A minibinder for bacterial nitric oxide reductase

The surface covered by this binder lay across several strands, their neighbouring loops and the end of a helix, and it mixed exposed aromatic rings with polar groups. It belonged to a bacterial nitric oxide reductase, the NADH:FprA oxidoreductase. All structures and binding changes described here came from computation, and none was checked by measurement.

The target sequence: MDTSILRKLSYGVYVISTWDNGRPTGCTANSVMQITSSPKITVALSLNHQNYTTECIKETGVFAVSVLAEDSAPSLIGGFGFRSGRDVDKFDGVDYKVEDFLPVISDSCGYLTCRVINTMETDTHTIFLGEVTGAGSFDKGPEMTYAYYHRVVKNS

The starting binder, a helical protein of 88 residues: MSSRRSKLSRKLLRAIKEGIKIVEDKLEEAGGDDQDLRQVLNQIKGLEYIVKNHDDEEENRKLAELLERLGSAQNVDEFLDEYREFRE

In silico complex, binder last:
């Protein structure tokens, strides 16, 4: 089986955020897909069970997606990480805004706020189906792709 | 940080803490095994953080609208229904 083809799938780079017992938390992710459009906009988010943010989203039922830009600070990706730890204040020193009562990254193209309406479990990941409850732009771009991240940001 | 809070934010924090206790008491009655109540509780705790640490007048006004609706609730079930409707 040639798994190199999986790198040809198109992904963005996002920060996923929610609340951890009343404090903001989050992680970096590339696995967000719009599932439906009007009249109800839904997105799917896939996160590893070992990612603490997964547990936090299950406990809040809400999450935000911040769409990183090519010129977003690389420290956002490293600081949040694709696997978040339980005992780290992920938002310490991070410039964020509050939208629809969720923290979102200011240094980004913009955001979606979501309410979880369903979940699907695999052996390693939870897929959250989120209804988009709010969206906005911070007039920054172009958006960072996962291909750009690997070519330019990760290996810089 | 408390020494710089506005009058509105202090009223909001008091109301939020009352809401947290209402939901915590109901969750304890359910044996802690009610996902909807846990989700509401954890969302309300996030509201507390926003008022304490982000102290933004526009967001505080949105919260004041929520708390006004919740104040009209006559029981815990009505409280939860109003909260969920506002978040939708």
């Amino acid at each position: 089986m040639d798994t190199s083809i999986l790198r040809k799938l198109s992904y963005g780079v996002y920060v996923i955020s929610t609340w951890d017992n009343g404090r903001p938390t989050g992680c970096t992710a590339n696995s967000v897909m719009q599932i439906t459009s009007s009249p109800k906009i839904t997105v799917a988010l896939s996160l590893n069970h070992q990612n603490y943010t997964t547990e936090c989203i299950k406990e809040t039922g809400v999450f935000a997606v911040s769409v990183l830009a090519e010129d977003s600070a690389p420290s956002l990706i490293g600081g949040f990480g694709f696997r978040s730890g339980r005992d780290v204040d992920k938002f310490d020193g991070v410039d964020y805004k509050v939208e629809d009562f969720l923290p979102v990254i200011s240094d980004s193209c913009g955001y979606l706020t979501c309410r979880v309406i369903n979940t699907m479990e695999t052996d390693t990941h939870t897929i959250f189906l989120g209804e988009v409850t709010g969206a906005g732009s911070f007039d920054k771009g172009p958006e960072m792709t996962y291909a750009y991240y690997h070519r330019v940001v990760k290996n810089s | 940080m408390s020494s710089r809070r506005s009058k509105l934010s202090r009223k909001l924090l008091r109301a939020i803490k009352e809401g947290i206790k209402i939901v915590e008491d109901k969750l304890e009655e359910a044996g802690g095994d009610d996902q909807d109540l846990r989700q509401v509780l954890n969302q309300i705790k996030g509201l507390e953080y926003i008022v304490k640490n982000h102290d933004d007048e526009e967001e505080n006004r949105k919260l004041a609208e929520l708390l006004e609706r919740l104040g009209s609730a006559q029981n815990v079930d009505e409280f939860l229904d109003e909260y969920r409707e506002f978040r939708e």

The binder presented mainly its second helix, with support from the third and fourth. Each trial mutated the best design so far, which we will call the template.

The first trial paired K45F with I50V, and the binder was expected to bind less avidly than the template. On its second helix, Lys45 had hydrogen-bonded to the target's Asn21, which phenylalanine only grazed. Ile50 had nestled against the target's Trp19, Val98 and Phe101, and the shorter valine no longer reached Phe101. Either loss could have mattered, so the template stayed.

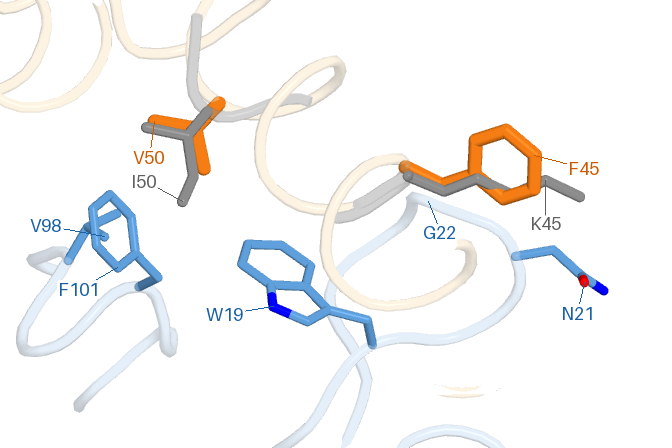
I50V and K45F near the target's Trp19, Asn21, Val98 and Phe101, with old side chains gray, new ones orange and target residues blue. Here and below, any dashes link polar atoms that lie close in one sampled model; the description keeps to bonds found in a majority of the models.

With L47Y, E58P, N60F and L67M, the binder appeared to bind more tightly in the model. Tyr47, on the second helix, lay against the target's Phe101 as leucine had, perhaps profiting from a ring meeting a ring. The other three sat on the third helix without steady target contact, although the binder's Glu59 now touched Phe101 too. No single mutation could take the credit, and all four entered the template.

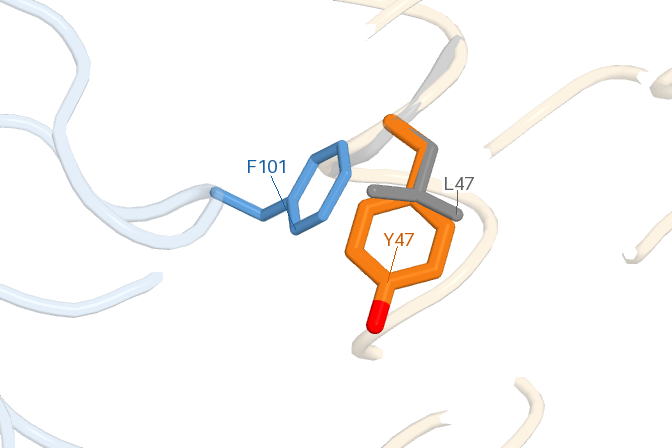
L47Y beside the target's Phe101.

Q39H with Y47F was worth a look because it sharply impaired predicted binding. Gln39, on the second helix, had hydrogen-bonded to the backbone of the target's Lys58 and rested on Thr60 and Gly61. Histidine may have lacked the reach for that bond, while position 47 lost its hydroxyl. The variant could not be placed reliably, so these remained inferences, and it was dropped.

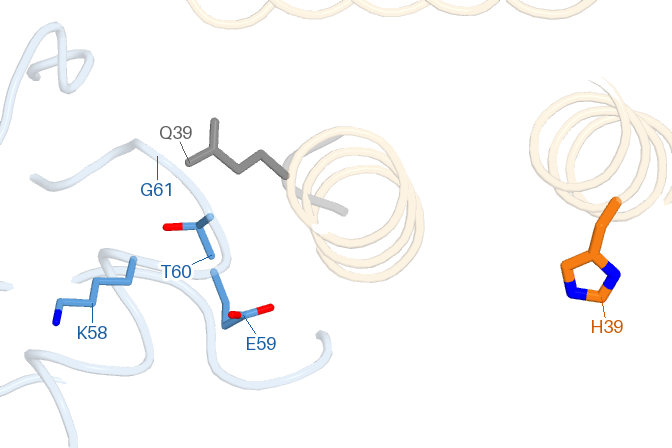
Q39H, laid onto the earlier pose, near the target's Lys58 through Gly61.

Y49M with I50L appeared, by computation, to impair binding severely. The binder's Tyr49 had spread its ring over the target's Trp19, Gly22, Arg23 and Pro24, next to Ile50. Both replacements were hydrophobic, yet no dependable complex emerged, suggesting that shape mattered here as well as greasiness. The template stood.

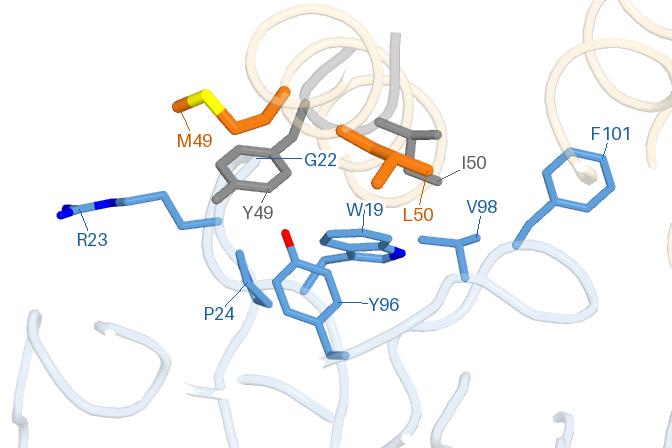
Y49M and I50L near the target's Trp19, Pro24, Val98 and Phe101.

The variant carrying R38N, Q39D, Y47W and Y49E was predicted to be a far worse binder than the template. Asparagine could not keep the salt bridge from the binder's Arg38 to the target's Glu59, and Asp39 added negative charge nearby. Position 47 grew bulkier, and an acid replaced the ring at 49. With no trustworthy model, the causes could not be separated, and nothing was kept.

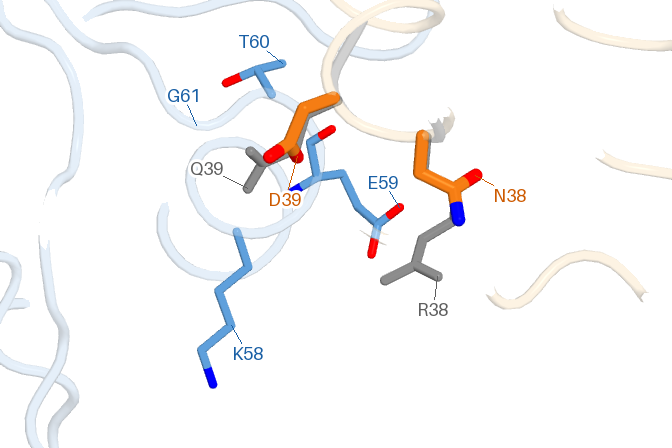
Q39D and R38N, laid onto the earlier pose, near the target's Lys58 through Gly61.

The binder with Q35E, Y49F, E59K and F86V was expected to bind less avidly. Phe49 kept the target's Trp19 and Pro24 but lost Gly22 and Arg23. Val86, on the fourth helix, gave up Phe101, and Glu35 lost a faint touch on Lys58. The binder's new Lys59 also left Phe101, gaining a hydrogen bond to the target's Val98 backbone and a salt bridge with Glu99. Those gains apparently did not repay the lost packing, and the template remained.

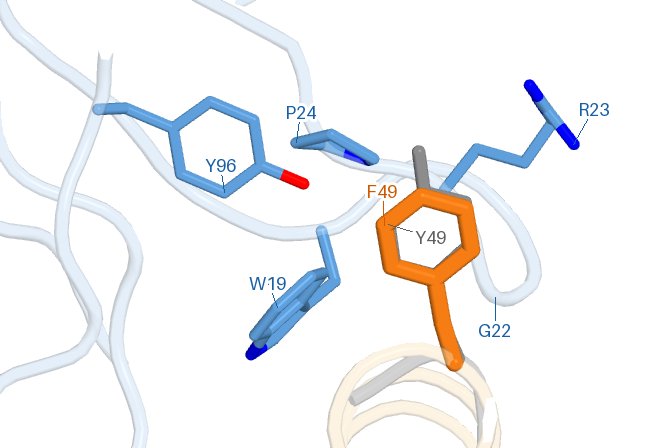
Y49F near the target's Trp19, Gly22, Arg23 and Pro24.

With G46L and I50F, the binder appeared to bind much less tightly in the model and had no convincing position. Its Gly46, on the second helix, had just brushed the target's Trp19 and Gly22. Adding a side chain there while enlarging Ile50 plausibly crowded the interface. Both mutations were discarded.

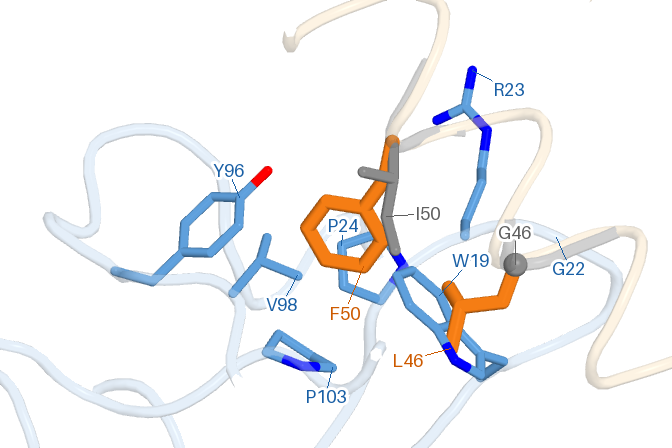
I50F and G46L, laid onto the earlier pose, near the target's Trp19, Gly22 and Val98.

K45E, Y49F, I50E and F86M together deserved a look because they greatly weakened predicted binding. Glutamate at 45 could not donate a hydrogen bond to the target's Asn21, and at 50 it would have pressed a charge against Trp19, Val98 and Phe101. Position 49 also lost its hydroxyl and 86 its ring. No reliable arrangement was found, and the template held.

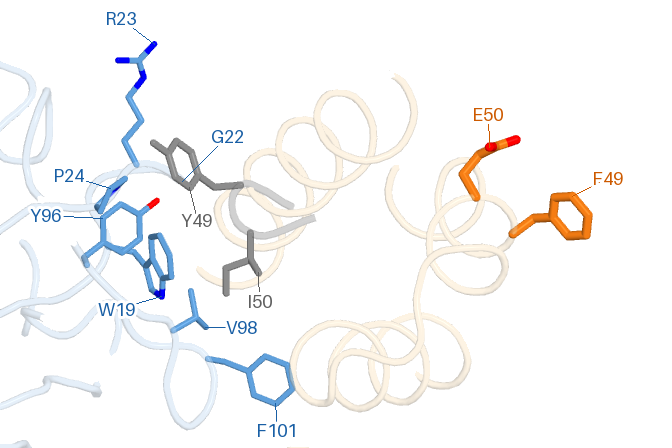
Y49F and I50E, laid onto the earlier pose, near the target's Trp19, Val98 and Phe101.

Q39E with K45R appeared to impair computed binding heavily, leaving the placement uncertain. Glutamate matched the shape of the binder's Gln39 but lacked its donor group for the target's backbone. Arginine kept the charge of Lys45 but brought a broader tip toward the target's Asn21. Either might have been responsible, and neither was retained.

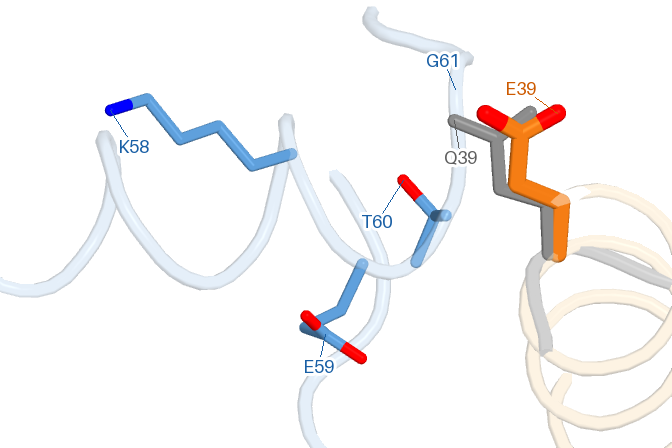
Q39E, laid onto the earlier pose, near the target's Lys58 through Gly61.

The Q74K and E88Q variant was predicted to be a better binder than the template. Both positions lay in binder loops, and neither touched the target steadily before or after, since Glu88 had already lost its initial salt bridge with the target's Arg115. The binder became more positive, but contacts did not explain the gain. This became the template.

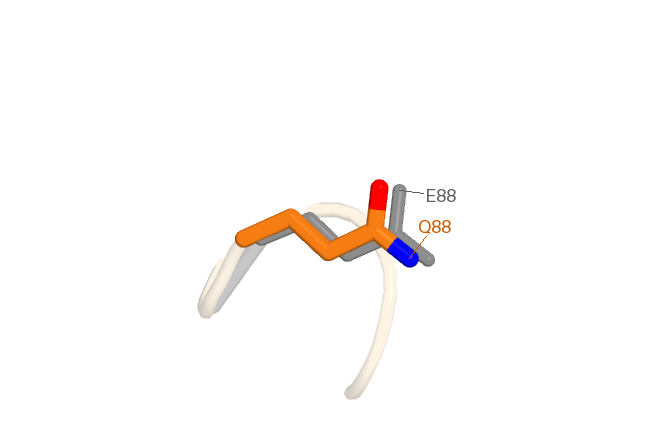
E88Q, with no target residue close enough to be drawn.

The binder with Q39D, Y47F, Y49S and L63A was expected to bind far less avidly. Asp39 could not donate the bond to the target's Lys58 backbone, and Ser49 was probably too small to cover Trp19 and Pro24. Trimming Tyr47 and the third helix's Leu63 also removed material around the target's Phe101. The variant lacked a credible fit and was set aside.

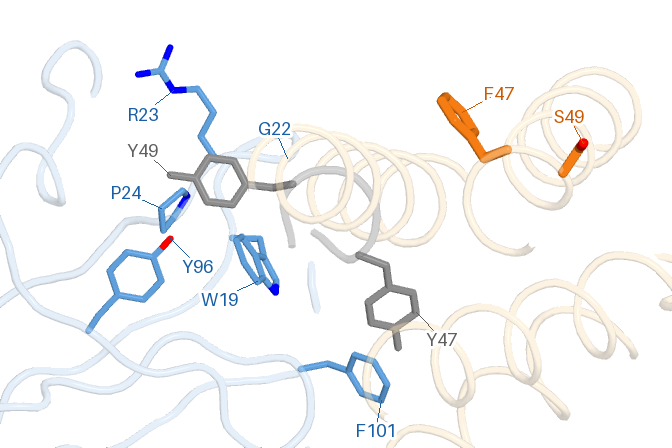
Y49S and Y47F, laid onto the earlier pose, near the target's Trp19, Pro24 and Phe101.

With R4A and L80V, the binder appeared to bind less tightly in the model. Neither position, one in the opening loop and one on the fourth helix, had steady target contact in either design. The interface offered no explanation, though valine does favor helices less than leucine. The template was unchanged.

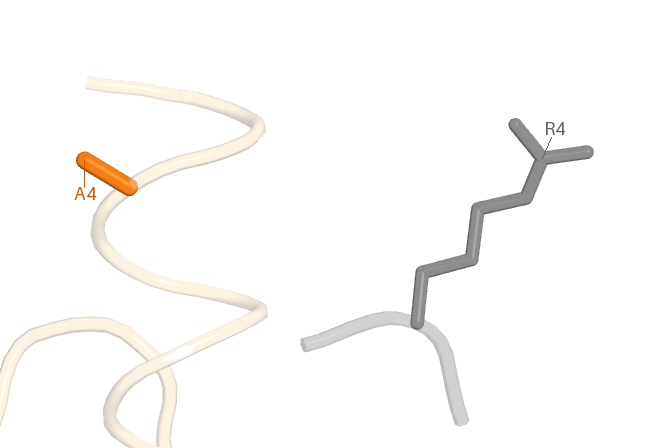
R4A, with the old binder laid onto the new pose and no target residue close enough to be drawn.

Q43E, Y49L, I50M and F86W merited a look because they strongly impaired predicted binding. The binder's Gln43 had hydrogen-bonded to the target's Thr60 backbone and leaned on Val62, and glutamate removed its donor group. The other three reshaped the packing against Trp19 and Phe101. No secure model resulted, and all four were dropped.

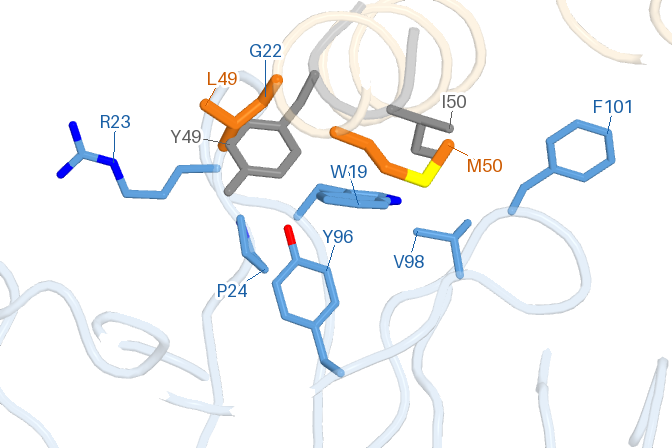
Y49L and I50M near the target's Trp19, Pro24, Val98 and Phe101.

D33N with H54R appeared to have essentially no effect on predicted binding. Both lay in binder loops, and position 33 made no steady contact either way. His54 had touched the target's Val98, and arginine kept that while adding packing on Tyr96 and a hydrogen bond to its backbone. The extra contacts brought no evident benefit, so the template stayed.

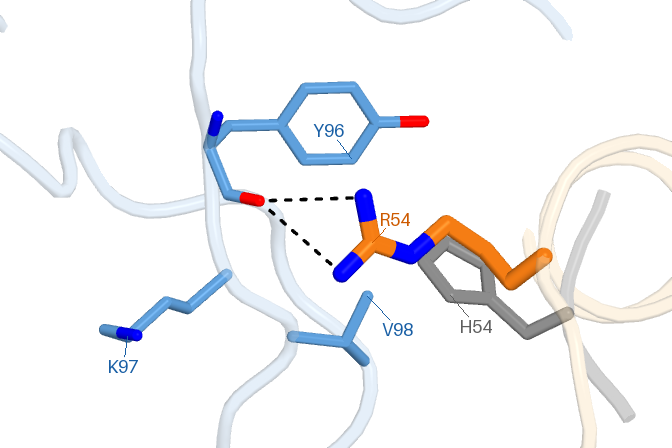
H54R beside the target's Tyr96, Lys97 and Val98.

The R38A and F86V variant was predicted to be a much worse binder, with no reliable placement. Alanine could not form the salt bridge to the target's Glu59, and valine at 86 had earlier failed to reach Phe101. Weakening two separate anchors at once may have been too much, and the pair was rejected.

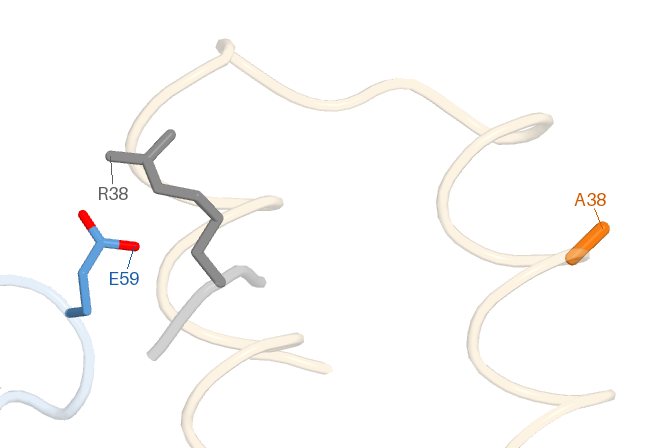
R38A, laid onto the earlier pose, beside the target's Glu59.

The binder with Q35E and Y47F was expected to bind far less avidly, and was not kept. Phe47 still lay against the target's Phe101, and Glu35 lost only a glancing contact with Lys58. Such small differences did not explain so large a drop. Every variant containing either mutation had fared worse, but neither was tried alone.

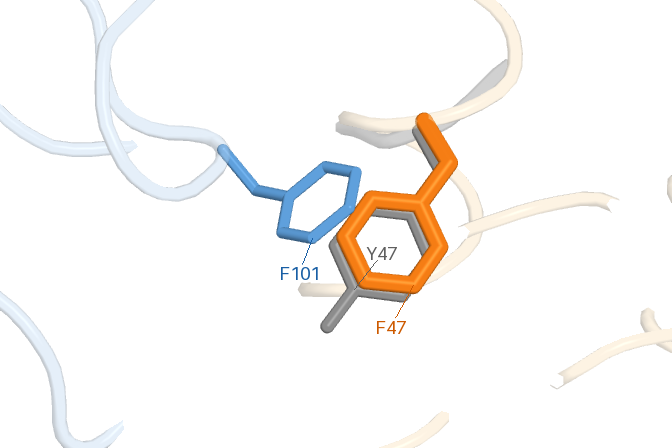
Y47F beside the target's Phe101.

The best design was therefore the template from the tenth trial, carrying L47Y, E58P, N60F, L67M, Q74K and E88Q. It was predicted to bind far better than the starting binder, with a confidently modelled interface.

The final sequence: MSSRRSKLSRKLLRAIKEGIKIVEDKLEEAGGDDQDLRQVLNQIKGYEYIVKNHDDEPEFRKLAELMERLGSAKNVDEFLDEYREFRQ

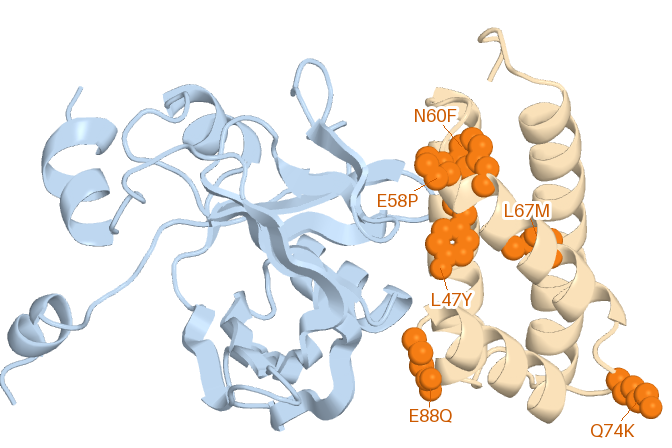
The final complex, with the target pale blue, the binder pale orange and the side chains that differ from the start as orange spheres.

What did this target want? The predictions favored a closely fitted hydrophobic patch, with the binder's Tyr49 over the target's Trp19 and Pro24, the branched Ile50 against Trp19, Val98 and Phe101, and the rings of Tyr47 and Phe86 on Phe101. They also favored polar partners alongside it: a positive Arg38 for the target's Glu59, neutral amides at 39, 42 and 43 for the backbone of Lys58 through Thr60, and Lys45 for Asn21. The binder's Arg87 paired with the target's Asp100, though it was never varied.

The predictions argued against acids at binder positions 39, 43, 45, 49 and 50, bulk at 46, a small side chain at 86, and reshaping positions 49 and 50 or removing the hydroxyl of Tyr47. Because mutations always came in groups, these preferences were inferred from combinations, and even changes away from the interface could shift the predicted binding in either direction.